Antibody Fv variants against UPF0125 protein JaAD80_08780

The target is UPF0125 protein JaAD80_08780 from Burkholderiales.

Target sequence: MAEANTPRIQVQVCHALPDSSFLRALTVPAGTTIGQAVEQSGLLQEIPGIDLAVNVVGIYGKKKPLDTVLREYDRIEVYRPLQADPKEARRRRASGKPAKA

Starting Fv, numbered sequentially along each chain: VH: EVQLVQSGAEVKKPGASVKVSCKASGYTFSNAIMHWVRQAPGQGLEWIGGIMPVNGGTFYRRKFQGRVTMTADTSTSTVYMELSSLRSEDTAVYYCARTSPRWPTYIAYWGQGTLVTVSS VL: DVQVTQSPSSLSASVGDRVTITCRSSQSSPNEFILQLASWYLHKPGKAPQLLIYENSRRESGVPDRFSGSGSGTDFTLTISSLQPEDFATYYCQQFLYDTWTFGQGTKVEIK

This is the structural model for those sequences.
Amino acid sequence: MAEANTPRIQVQVCHALPDSSFLRALTVPAGTTIGQAVEQSGLLQEIPGIDLAVNVVGIYGKKKPLDTVLREYDRIEVYRPLQADPKEARRRRASGKPAKA
Amino acid sequence: EVQLVQSGAEVKKPGASVKVSCKASGYTFSNAIMHWVRQAPGQGLEWIGGIMPVNGGTFYRRKFQGRVTMTADTSTSTVYMELSSLRSEDTAVYYCARTSPRWPTYIAYWGQGTLVTVSS
Amino acid sequence: DVQVTQSPSSLSASVGDRVTITCRSSQSSPNEFILQLASWYLHKPGKAPQLLIYENSRRESGVPDRFSGSGSGTDFTLTISSLQPEDFATYYCQQFLYDTWTFGQGTKVEIK
């Protein structure tokens, strides 16, 4: 009711799985965020393994925070979890050298 | 300019498989969904499925689930559609077709078509 | 499965006539958020289909303004305000719902 005069925008939510894909086009109020649109898409109900604290999201291939305000025609991409960063594997584990005082 | 160039015509026997290619140029390959649509003689257009090259995700029409496989090769900007267990009803012109990069709900650009004939 | 039905299946018309083609889906969006969208294509023998209208009513670049689309929900309409000689073709509606693209059976527009 309070948003009856708010313009609506068209956005999409997508997610790929090994055996299937999820794609939904939505109409949402202007000012809607990525997180809100993902919830309104039904993605979390259809694919319960998705956790927005873990799964990275983006728009057209660029990583974005969940509170990003959407623009008309944004495609929200919910990615599968990333592998652990190999560079964070400690170089220091291999060295064995004493730490400086 | 966008170009979608498909492989040449094929003749197959019932029970065989066919793999049709579609080489894309003139745009960022990974950004747009590539669809496959066919038209059998005297019939209308029929959507088979689509692939999102950015993540490899596929969407198949239920009728084709289990018989169709779509893949994308980003190094060559090429999409493939393989249809197995061919029947005479699969004789058709097969089109690859691309959405707009930003809005994947409609098809904007079409390849030239590939005739696949299934006959004994 | 979603089924999309166009009406009429064929029609005969003269240059200058107003032509209206309708498109109806067997299935509707379940709520106010999930979009159901239509697009319209022109197809001539031996040529690839050509996009005319997307997102229900938006005209593709380069498409003459005599082509217009309208409708919402499950029912959509393509109108050609004044038929030209190059407009004799088969027209397809395509509806998008969830993750499927469903074509109508086509409407053949023939010269009277």

All structures and effects described here come from computation, and none has been measured experimentally.

Light-chain D99S gives a predicted gain over the starting design. Asp99, in CDR-L3, only rests against Leu23 on a target strand, whereas serine keeps that contact and hydrogen-bonds to the Leu23 backbone through both its hydroxyl and its main chain. Heavy-chain Thr58 also gains bonds to the backbone of target Leu17, Pro18 and Ser21, suggesting that the smaller, uncharged residue lets the Fv sit closer. This mutant becomes the baseline.

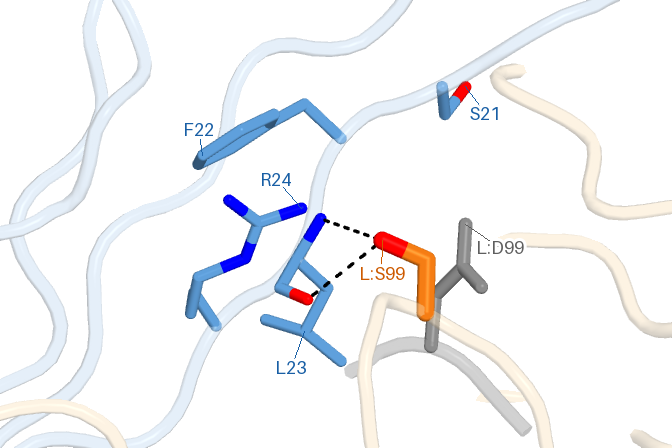
Light-chain D99S beside target Ser21 to Arg24, with the old side chain gray, the new one orange and target residues blue. Each close-up shows one of several predicted models, with close polar atoms joined by dashes; only those that persist from model to model count as bonds in the text.

Light-chain F33Y, in CDR-L1, is predicted to be neutral. Either ring lies against target Gln40, and the main-chain hydrogen bond with target Thr27 persists. The added hydroxyl finds no partner on the target, and the baseline is unchanged.

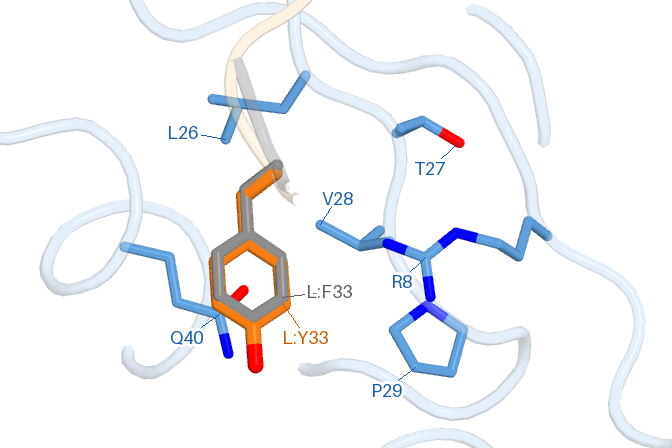
Light-chain F33Y with target Arg8, Thr27 and Gln40.

Heavy-chain W103K + light-chain E32R ranks far worse than the baseline. Trp103, in CDR-H3, originally spreads over target Gln10, Val11, Gln12 and Tyr73, while the backbone of Glu32, in CDR-L1, bonds to target Arg8. The mutant cannot be placed reliably on the target. Lysine may be a poor substitute for the broad indole, and arginine may repel Arg8, but the effects cannot be separated.

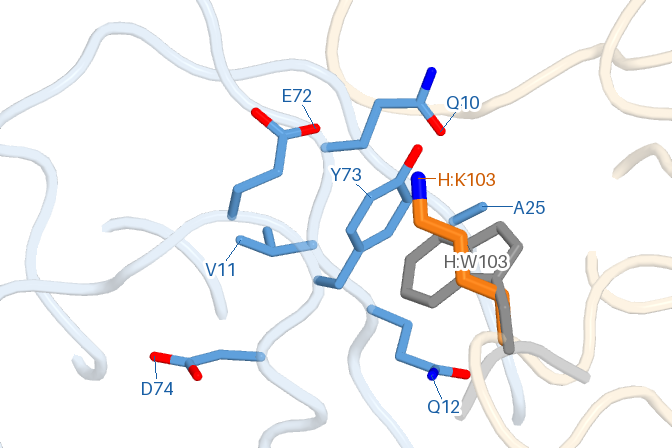
Heavy-chain W103K laid onto the baseline pose, with target Gln10, Val11, Gln12 and Tyr73.

Heavy-chain G57L + light-chain F33D comes out behind in the prediction. Gly57, in CDR-H2, only grazes the target, whereas leucine reaches target Cys14 and Ala16. Asp33 exchanges ring packing on target Gln40 for a salt bridge with target Arg8. Despite the new contacts, heavy-chain Thr58 loses its bonds to target Leu17 and Pro18, so the cost may lie in a shifted CDR-H2, the missing ring, or both.

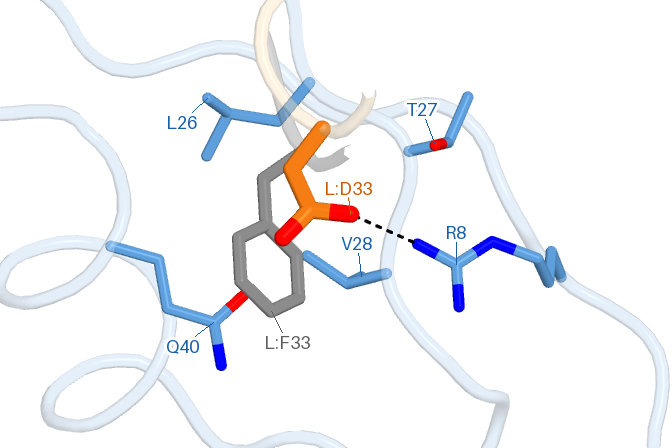
Light-chain F33D with target Arg8, Thr27 and Gln40.

Heavy-chain F59H + light-chain S99V produces a large predicted loss. In the baseline, Phe59 of CDR-H2 covers target Ser21 and Leu23, and Ser99 bonds to the Leu23 backbone. No dependable complex emerges for the mutant. Histidine is more polar than phenylalanine, and valine is branched and lacks a hydroxyl, so either could disturb this shared patch.

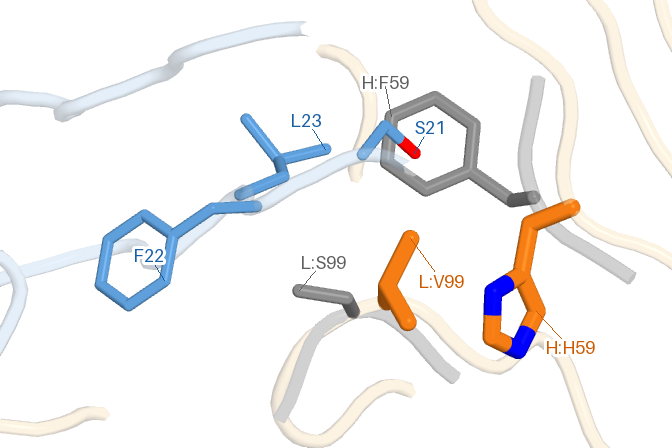
Heavy-chain F59H + light-chain S99V with target Ser21, Phe22 and Leu23.

Heavy-chain W103S + light-chain F33K falls far behind the baseline in the prediction. The replacements remove the indole that covers target Gln10 to Gln12 and Tyr73 and the ring that lies on target Gln40, and the mutant's placement is too uncertain to assign new contacts. Serine probably leaves much of the first surface uncovered, and lysine may bring a positive charge near target Arg8. Neither can be blamed alone.

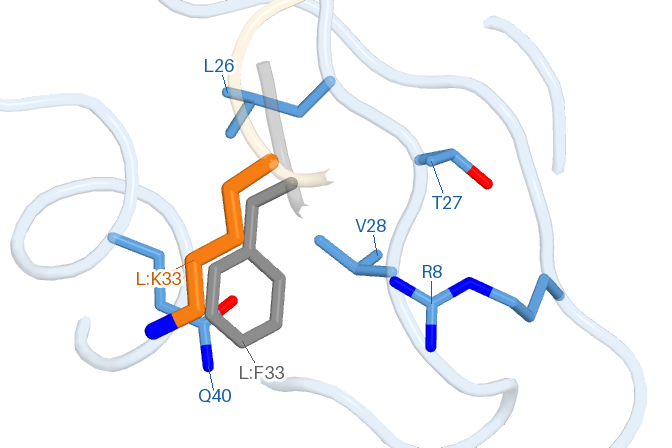
Light-chain F33K laid onto the baseline pose, with target Arg8, Thr27 and Gln40.

Light-chain S99W is predicted to be strongly deleterious. Serine fits closely against target Leu23, whereas the tryptophan mutant has no well-defined position on the target. The indole is probably too bulky for a site where the two backbones meet.

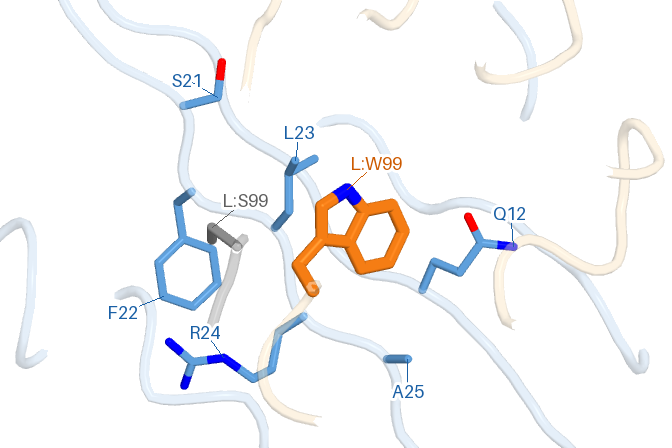
Light-chain S99W with target Gln12 and Ser21 to Ala25.

Light-chain S99T ranks far worse than the baseline. The threonine hydroxyl still bonds to the backbone of target Leu23, but the bond between the two main chains and the packing against that residue disappear. Heavy-chain Thr58 also loses its bonds to target Leu17 and Pro18. A hydroxyl is therefore not sufficient, and one extra methyl group close to the backbone appears to spoil the fit. Ser99 is retained.

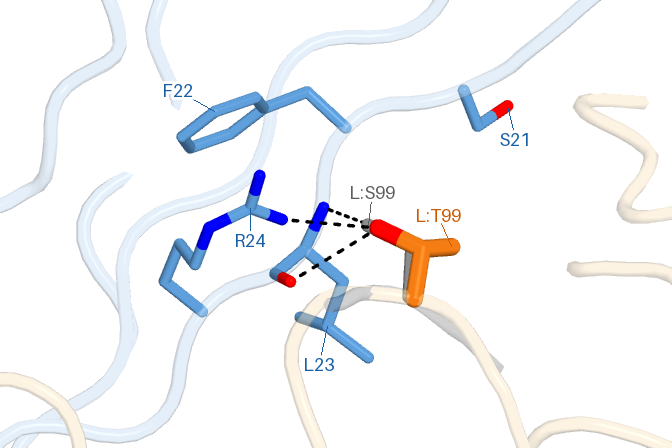
Light-chain S99T with target Ser21 to Arg24.

Light-chain R58K, in CDR-L2, leaves the ranking essentially unchanged. Arginine makes only glancing contact with target Tyr73, whereas lysine forms a hydrogen bond with it. Such a bond may be worth little if both groups could equally well bond to water. The replacement is not carried forward.

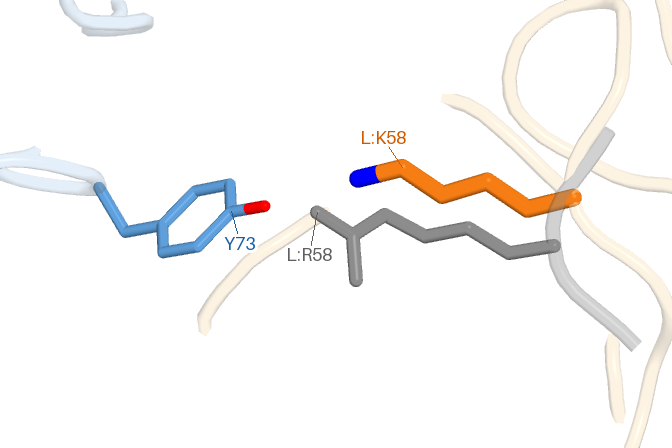
Light-chain R58K with target Tyr73.

Heavy-chain N55L + light-chain F33Y comes out ahead in the prediction. Asn55, in CDR-H2, scarcely reaches target Ala16, while leucine settles against target Glu77. Tyr33 repeats the contacts of phenylalanine with target Thr27 and Gln40. Because F33Y alone is neutral on the same baseline, the gain most likely comes from leucine, whose nonpolar surface can pack against the aliphatic part of a glutamate. Both replacements enter the baseline.

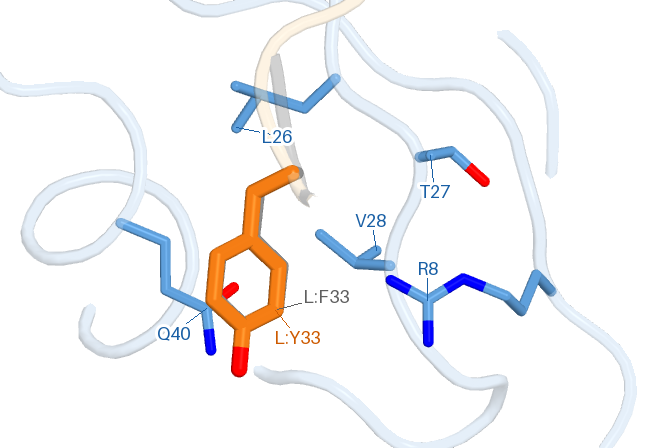
Light-chain F33Y with target Arg8, Leu26 to Val28 and Gln40.

Heavy-chain N31W + L55F ranks level with the baseline. At position 31, in CDR-H1, tryptophan keeps the packing on target Tyr60 and the main-chain bond to target Arg75, but gives up the bond that the asparagine side chain makes to Arg75. Phe55 keeps the contact with target Glu77 and extends to target Tyr79. The larger rings bring no net benefit, although opposing effects could be cancelling, and neither is kept.

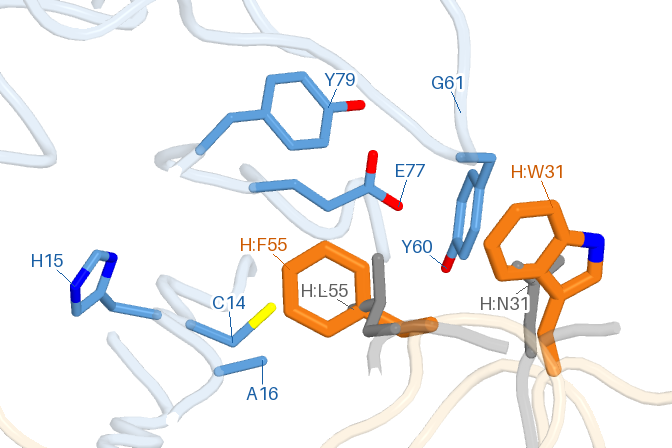
Heavy-chain N31W + L55F with target Ala16, Tyr60, Glu77 and Tyr79.

Light-chain E32P is predicted to be beneficial. In this baseline Glu32 only brushes target Arg8 and Thr27, and proline just skims Thr27, so direct contacts do not explain the gain. Elsewhere, light-chain Asn31 gains a hydrogen bond to the backbone of target Gln40 and light-chain Ser99 gains one to the backbone of target Ser21, while light-chain Ile34 loses contact with target Leu26. Proline restricts backbone rotation and may hold CDR-L1 in a shape that suits its neighbours. This mutant becomes the baseline.

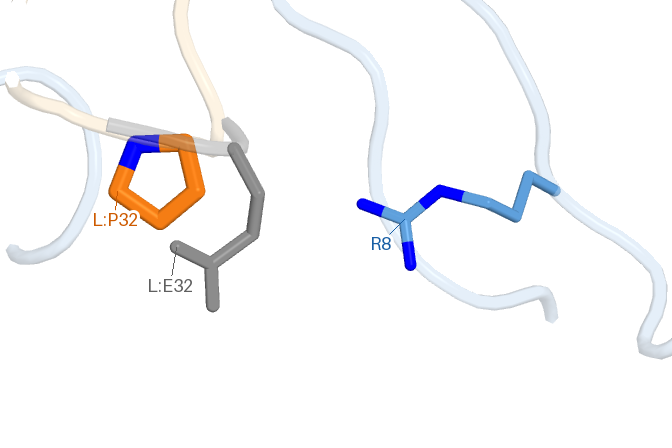
Light-chain E32P with target Arg8.

Heavy-chain N31L brings neither a predicted gain nor a loss. Leucine preserves the bond to target Arg75, which is made by the main chain, and adds a contact with target Tyr60 that asparagine lacks in this baseline. That packing seems to count for little, and Asn31 stays.

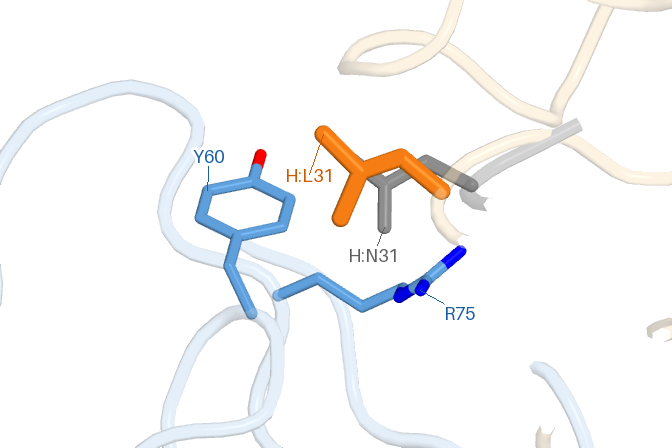
Heavy-chain N31L with target Tyr60 and Arg75.

Light-chain S99H results in a predicted loss. Serine here bonds to the backbone of target Ser21 and Leu23, pairs its main chain with that of Leu23, and also bonds to target Arg24. Histidine keeps only the Arg24 bond. As with the other residues tried at this position, a side chain larger than serine seems to hinder the close approach of the backbones, though size alone does not set the penalty.

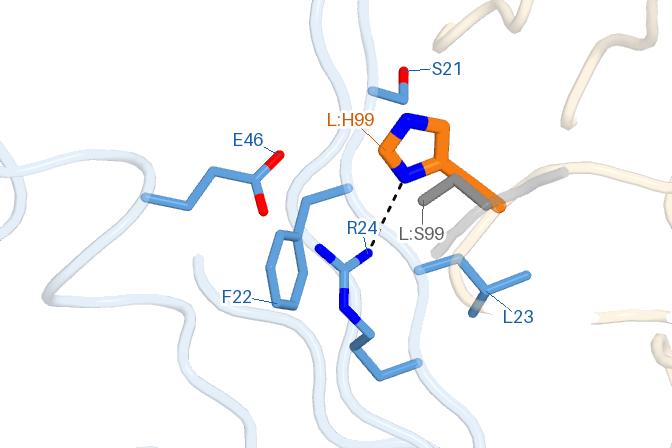
Light-chain S99H with target Ser21 to Arg24 and Glu46.

Heavy-chain N31R is neutral in the prediction. Arginine retains the main-chain bond to target Arg75, lies against target Tyr60 and forms a salt bridge with target Glu77, but also places its positive charge near that of Arg75. Attraction and repulsion may offset each other, or the side chain may simply matter little here, as the leucine and tryptophan mutants also suggest. The baseline stands.

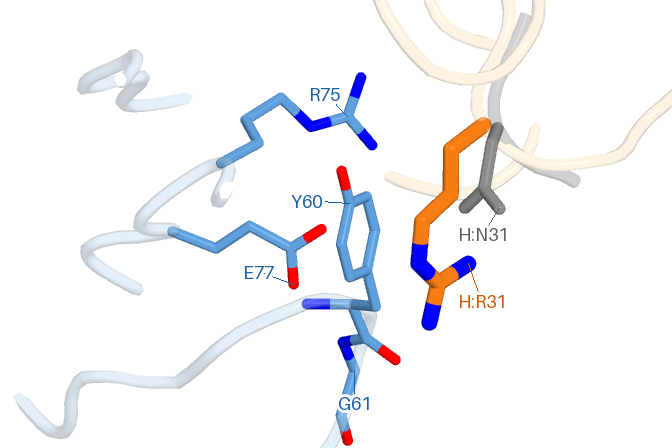
Heavy-chain N31R with target Tyr60, Arg75 and Glu77.

The best design overall carries heavy-chain N55L and light-chain E32P + F33Y + D99S. It ranks far better than the starting Fv, and its interface is predicted with confidence.

Final sequence: VH: EVQLVQSGAEVKKPGASVKVSCKASGYTFSNAIMHWVRQAPGQGLEWIGGIMPVLGGTFYRRKFQGRVTMTADTSTSTVYMELSSLRSEDTAVYYCARTSPRWPTYIAYWGQGTLVTVSS VL: DVQVTQSPSSLSASVGDRVTITCRSSQSSPNPYILQLASWYLHKPGKAPQLLIYENSRRESGVPDRFSGSGSGTDFTLTISSLQPEDFATYYCQQFLYSTWTFGQGTKVEIK

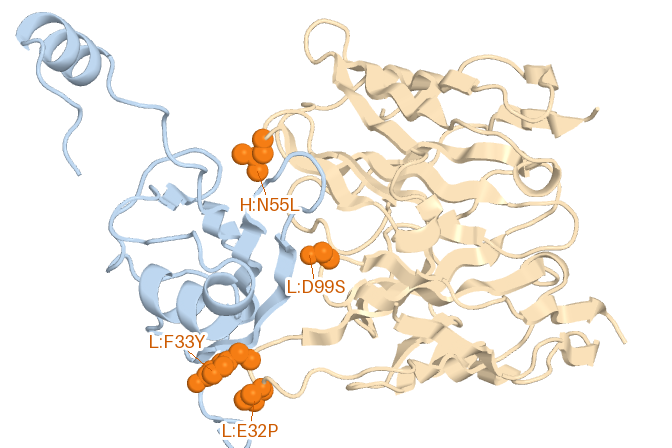
The final complex, with the target pale blue, the Fv pale orange and the side chains that differ from the start as orange spheres.

The predictions favor a binder that hydrogen-bonds to the target backbone from Leu17 to Thr27 and surrounds those bonds with nonpolar packing. Heavy-chain Thr58 engages the loop from target Leu17 to Ser21, while light-chain Ser99, Leu35 and Tyr33 pair their main chains with target Leu23, Ala25 and Thr27, respectively. Heavy-chain Phe59 and Pro104 and light-chain Phe96 and Trp101 gather around target Leu23, and heavy-chain Trp103 covers target Gln10, Gln12 and Tyr73.

The clearest preference is for serine at light-chain 99, where even threonine is heavily penalized. The predictions also favor proline at light-chain 32 and, most likely, a hydrophobic residue such as leucine at heavy-chain 55. Light-chain 33 accepts phenylalanine or tyrosine, and heavy-chain 31 and light-chain 58 tolerate the replacements tried without benefiting from them. Polar or charged residues in place of the rings at heavy-chain 59 and 103, a charge at light-chain 33 and added bulk at heavy-chain 57 all occur in disfavored mutants and are best avoided, although each is tested only alongside another replacement. Extra side-chain contacts are not predicted to make up for lost hydrogen bonds to the target backbone.